Q: The target is cellulose synthase from Burkholderiales, possibly just one domain of it: MESIIQILKLNDLKSGVSRKTGNPYEMQDAECLLLKEDGSIDQVGVLQVPKSLRDKALPGVYTGSFALHSNFASRRIEAVLTDLTPVPPGTYGTPKAPNPAKQA

The starting design is a 94-residue minibinder: SLRSKSAREARRFLRRFLRAAGYNPKDFDLDGISDQTIRNIPIAFGIAAEDEKLWNIVIRTYLRSPKKYIRKLIRVIGKHMKLFKRFLREFANQ

Co-folded model of the target and the binder:
């Protein structure tokens, strides 16, 4: 599934060693705007950036791809970011006809 | 923190800001804005508070809204940036 996101900034990488498992860990968040199809703000939040995407997660506008993932510890099904595809410059701010694919 | 504020608290904050900026909050239809949007506004500008480039991005992105009452509010925030940042700082600490 895909969503339009604007990465405002990438927060500092957190790293350490788990006291429970003794294993190293890394995690990194990005402050994001979730955008509607017209480019306006739908939601504001933080998005965990997987290690494989850290080089792609620069400030900018993207189509973000997500997959469902079962969190082992909580057993909750969560959306996880799997890819970032830059949106072409100038995509937002131009007048256009209503998007015929949008129903809701 | 700004993320812990309720929609009621965020509406009250926006009304106080509008009054301090010299406006009548009744002219902004704040009760007509959804709870999610009302809560998001201080959070978004809080992220951008220390970076003028981010501030302008948040302003321009909100101005894409098809809702006139959102754009009206955002224009006032943009015009009174220093006052809004002061109000945000106080709000975050309450």

How does it sit?

A: Its helices 2 and 3 lie across the target's strands, covering L8, L33 and V44, and reach the loop around target I41. Binder R3, in a loop, forms a salt bridge with target E31. All structures and outcomes here come from computation, not experiment.

Q: What do R3->K, Q36->I and Y62->E do together?

A: This candidate is predicted to bind far worse, with no reliable placement on the target. Lysine could still pair with target E31, but isoleucine cannot keep the hydrogen bond from binder Q36, in helix 2, to target Q43. Glutamate puts a charge where helix 3's Y62 meets the target's nonpolar I41. The starting design remains the template, the design each candidate is built on and compared with.

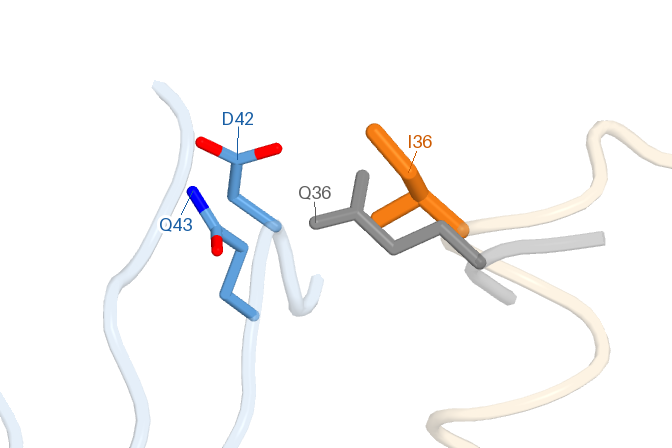
Q36->I near target D42 and Q43, with the old side chain gray, the new one orange and target residues blue. These views use one predicted model apiece and draw its polar contacts as dashes; a bond that most other predictions lack is treated as absent in the text.

Q: And R3->Y, I57->V and R64->L?

A: Predicted binding is far worse, and the pose is uncertain. Binder I57, in helix 3, only grazes target Q6 and L8, so losing the arginines seems likelier to matter. Tyrosine cannot form a salt bridge, and leucine cannot replace the hydrogen bond from helix 3's R64 to the backbone of target G39.

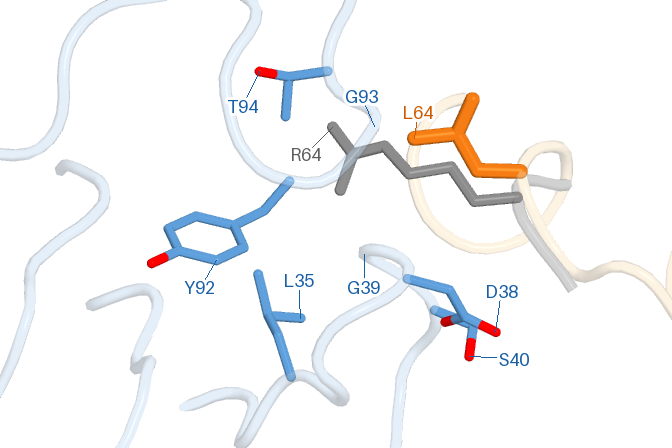
R64->L beside target D38, G39, S40 and Y92.

Q: How about I47->M, L54->F and P66->A?

A: They are predicted to bind far worse, with no dependable arrangement. Binder I47 in helix 2 and L54 in helix 3 both rest against target L8, while loop residue P66 is peripheral. The replacements are still nonpolar, so shape may be the problem.

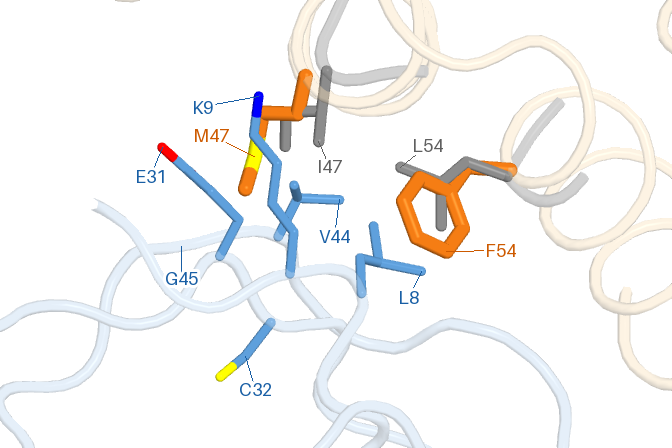
I47->M and L54->F, overlaid on the template's pose, near target L8, K9 and E31.

Q: What happens with A44->V, T61->D and R64->E?

A: The candidate is expected to bind far worse and finds no clear position. Valine adds bulk where helix 2 meets target V44. In helix 3, aspartate replaces a threonine lying against target L33 and I41, and glutamate cannot donate R64's hydrogen bond. Acids plausibly suit neither that nonpolar patch nor the loop carrying target D38.

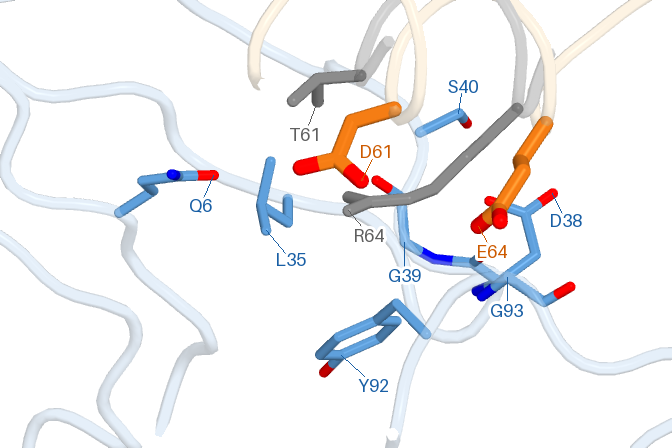
T61->D and R64->E, overlaid on the template's pose, near target L35, D38 and G39.

Q: What about N40->Q, L54->F and Y62->F?

A: Far worse binding is predicted, without a trustworthy pose. Binder N40, in helix 2 against target V44, gets longer, and Y62 loses its hydroxyl. L54->F has now appeared in both this and an earlier setback, hinting that a ring fits poorly by target L8 and K9, though it never appears alone.

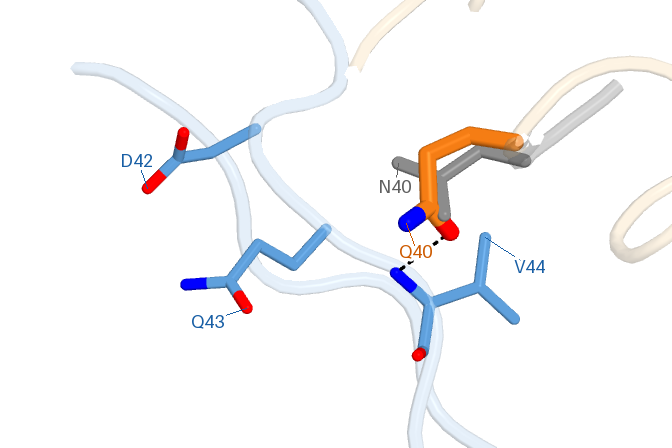
N40->Q beside target D42, Q43 and V44.

Q: What comes of I59->A, T61->R and G78->R?

A: This candidate is predicted to bind far better and becomes the template. Binder R61 keeps the threonine's contacts with target L33 and I41, adds L35, and hydrogen-bonds to target Q6 and the backbones of G39 and Y92. Arginine's long stem can cover nonpolar surface while its tip donates hydrogen bonds. Binder R64 moves its hydrogen bond from target G39 to the D38 backbone and leaves Y92.

Binder positions 59 and 78, in helices 3 and 4, make no lasting target contact. R61 is therefore the likeliest cause, though the substitutions are not separated.

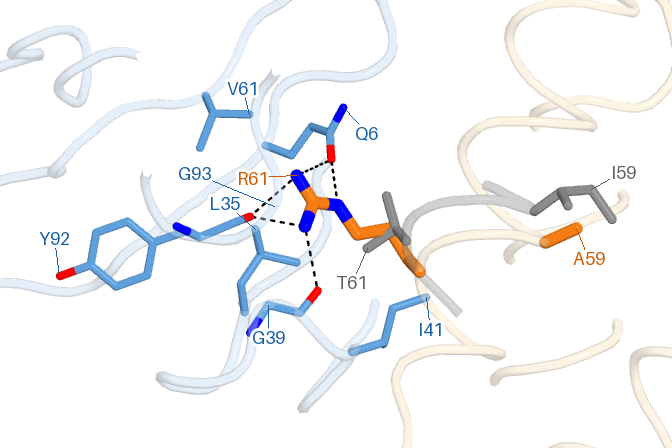
T61->R and I59->A, with target Q6, L35, G39, I41 and Y92.

Q: And D29->G, N40->D and G46->A?

A: Binding is predicted to be better, and all are carried into the new template. Binder D40 still touches target V44, but now also meets Q43 and hydrogen-bonds to the V44 backbone, presumably accepting from its amide. Binder V58 gains contact with target L8. Loop position 29 and helix 2's position 46 have no persistent target contact, although alanine may steady the helix. The credit cannot be divided.

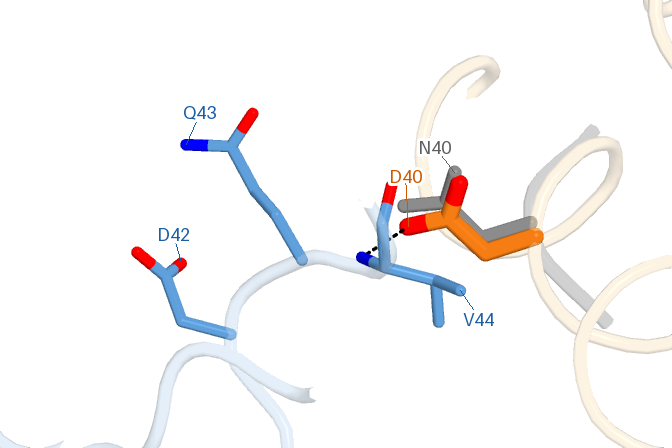
N40->D with target D42, Q43 and V44.

Q: How do D40->M, I43->Q and K53->Q fare?

A: They are predicted to bind worse, so the template stays. Methionine still touches target V44 but loses the backbone hydrogen bond and the Q43 contact, suggesting that nonpolar contact is not enough here. Binder position 43, in helix 2, only brushes target V44 either way, and 53, in helix 3, stays off the interface. Binder R3's salt bridge also disappears, as do the contacts of binder Q36 with target Q43 and binder I47 with target K9.

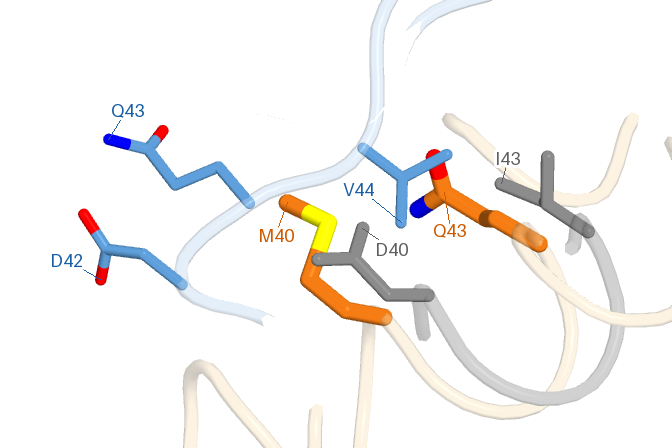
D40->M and I43->Q near target Q43 and V44.

Q: What about I43->L, Y62->I and P66->K?

A: Worse binding is predicted. Binder L43 sits more fully against target V44, I62 keeps the contact with target I41, and K66 just grazes target D38. Hydrogen bonds appear from binder Q36 to target Q43 and from binder I47's backbone to target K9. However, binder A44, I47 and V58 lose their packing with target V44, K9 and L8, respectively, which may outweigh the gains.

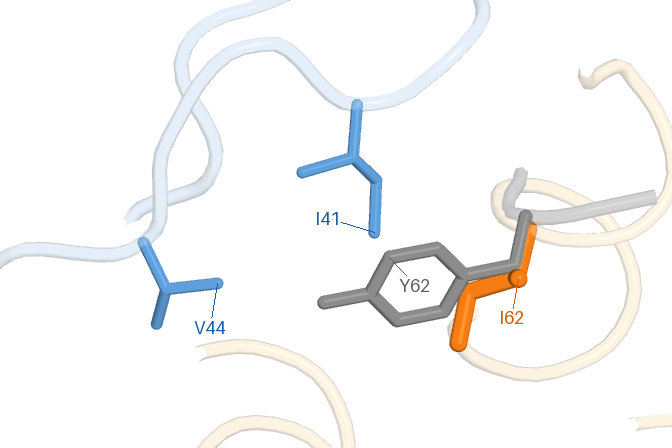
Y62->I beside target I41 and V44.

Q: And Y62->E, R64->P and P66->L?

A: The candidate is predicted to bind far worse, with no credible pose. Glutamate again replaces the ring beside target I41. Proline cannot make R64's hydrogen bond to target D38 and may distort the end of helix 3, while removing P66 could loosen the following loop.

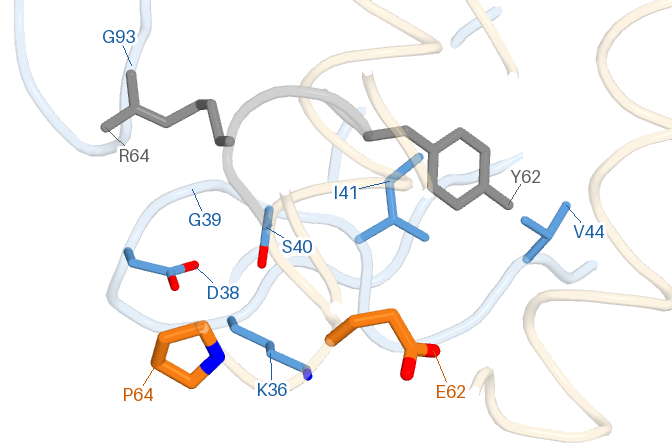
R64->P and Y62->E, overlaid on the template's pose, near target D38, S40 and I41.

Q: What do I43->L, I57->S and R61->N give?

A: The prediction is that they bind worse. Binder L43 again meets target V44, and S57 gains a hydrogen bond to target Q6. Binder N61 retains target Q6 and I41 but appears too short for L33, L35 and the G39 and Y92 backbones. Binder R64 loses its hydrogen bond too, and binder A44 and I47 slip from target V44 and K9.

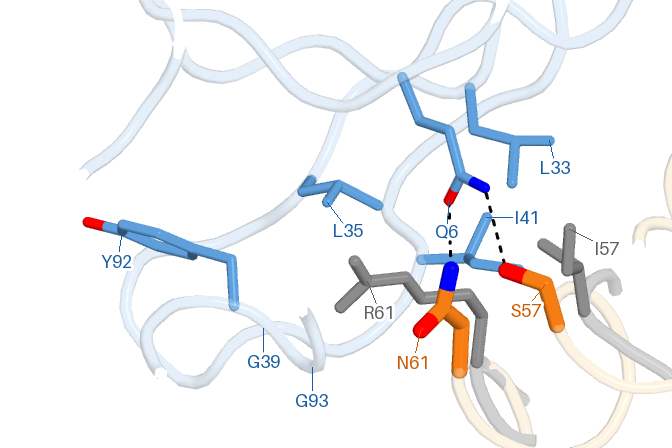
R61->N and I57->S with target Q6, L33, L35 and I41.

Q: How about R3->V, L54->K and I57->V?

A: Predicted binding is far worse, and the placement is unresolved. Valine at binder position 3 gives up the salt bridge to target E31, and V57 trims a marginal contact. Lysine replaces the leucine against target L8 with a charge close to target K9, a plausible mismatch.

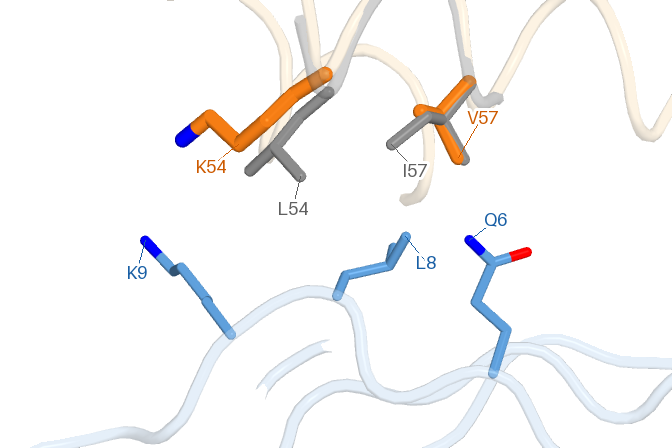
L54->K and I57->V, overlaid on the template's pose, near target Q6, L8 and K9.

Q: What happens with G29->D, L54->T and P66->S?

A: They are expected to bind worse. The smaller threonine scarcely reaches target L8, S66 loses proline's faint contacts with target D38 and S40, and the restored D29 remains off the interface. Binder E50 gains a salt bridge with target K9, and binder R3 and I43 settle against target V46 and V44. These gains apparently do not compensate, perhaps because L8 is less well covered.

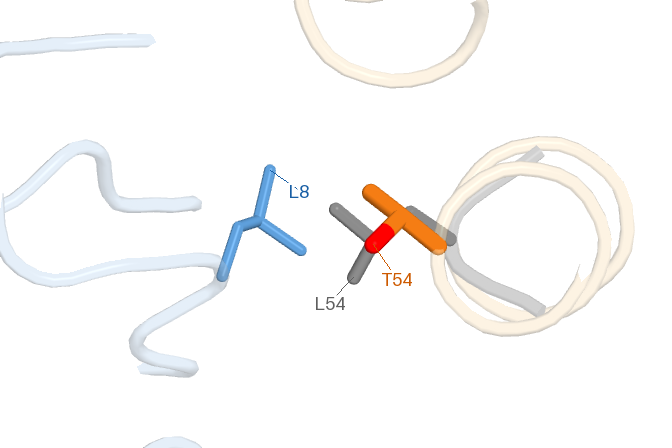
L54->T beside target L8.

Q: And D40->Y, K53->R and R61->E?

A: This candidate is predicted to bind far worse and cannot be placed reliably. K53->R is a mild change off the interface. Tyrosine puts a bulky ring where binder D40 bonds to the target V44 backbone, and glutamate cannot donate to the target G39 and Y92 backbones as R61 does. Either could be responsible.

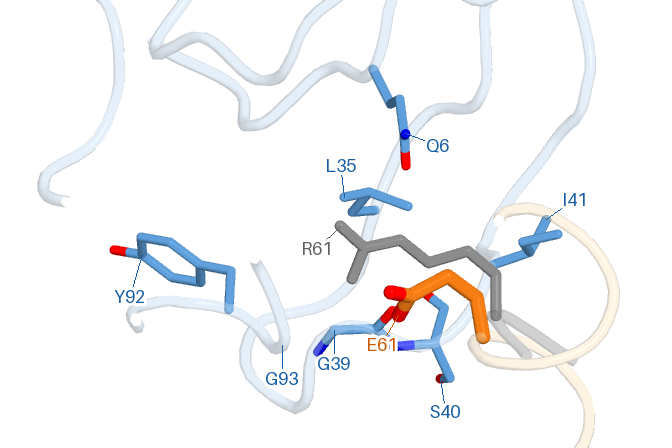
R61->E, overlaid on the template's pose, near target Q6, G39, I41 and Y92.

Q: What about K53->L, L54->R and R64->N?

A: Far worse binding is expected, with the pose in doubt. Binder position 53 has no target contact to lose, but R54 again brings positive charge to target L8, beside K9. Asparagine may be too short to replace binder R64 along target D38, G39 and S40.

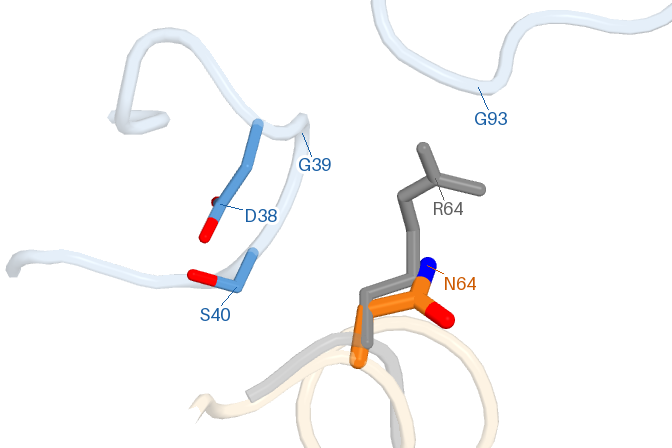
R64->N, overlaid on the template's pose, near target D38, G39 and S40.

Q: How do I47->Q, S65->R and P66->M fare?

A: They are predicted to bind far worse, leaving no convincing arrangement. Binder I47 lies against target K9 and E31, probably along their carbon stems, which polar glutamine may cover less well. Binder loop residues S65 and P66 only skim target S40, so their contacts explain little.

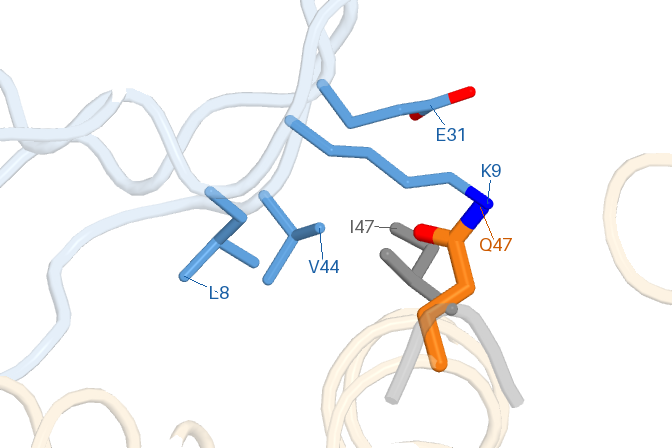
I47->Q, overlaid on the template's pose, near target L8, K9 and E31.

Q: And R3->Y, I47->V and R61->L?

A: The candidate is predicted to bind far worse. Binder Y3 trades the salt bridge with target E31 for a hydrogen bond, V47 keeps target E31 but swaps K9 for L8, and binder I43 gains target V44. Binder L61 retains only target I41, losing L33, L35 and all the arginine's hydrogen bonds. As with asparagine, a shorter side chain seems unable to span this site.

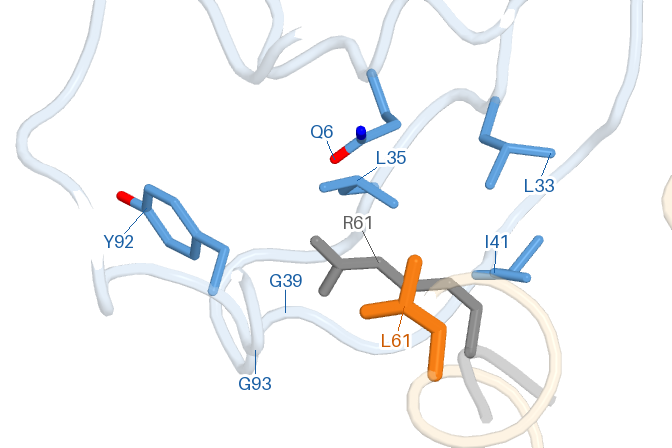
R61->L with target Q6, L33, L35, I41 and Y92.

Q: Which design comes out best overall?

A: The template carrying I59->A, T61->R, G78->R, D29->G, N40->D and G46->A. It is predicted to bind far better than the start, with a confidently modelled interface: SLRSKSAREARRFLRRFLRAAGYNPKDFGLDGISDQTIRDIPIAFAIAAEDEKLWNIVARRYLRSPKKYIRKLIRVIRKHMKLFKRFLREFANQ

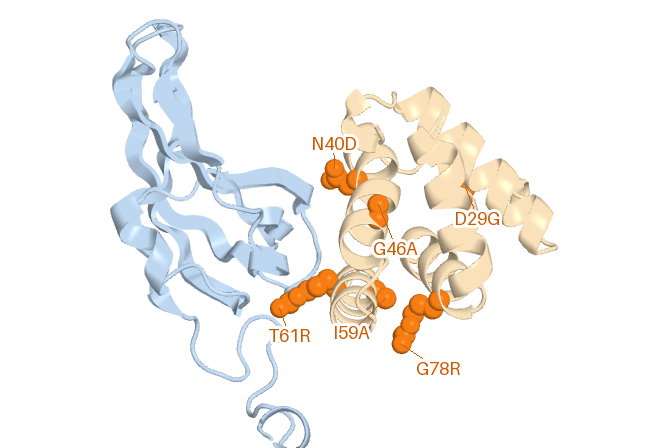
The whole final complex, with the target pale blue, the binder pale orange and side chains that differ from the start as orange spheres.

Q: What does this target want from a binder?

A: The predictions favor arginine at binder position 61, spanning target L33, L35 and I41 while bonding to Q6 and the G39 and Y92 backbones. They favor aspartate at binder 40 for the target V44 backbone, and arginines at binder 3 and 64 for target E31 and the D38 backbone. Around these they favor close packing: binder A44 on target V44, I47 along target K9 and E31, L54 and V58 on target L8, and Y62 on target I41.

They disfavor acids at binder 61, 62 and 64, shorter replacements for R61, larger residues at 40, and charged, aromatic or smaller residues at 54. Every candidate combines substitutions, so these preferences are inferences about positions that are never tested alone.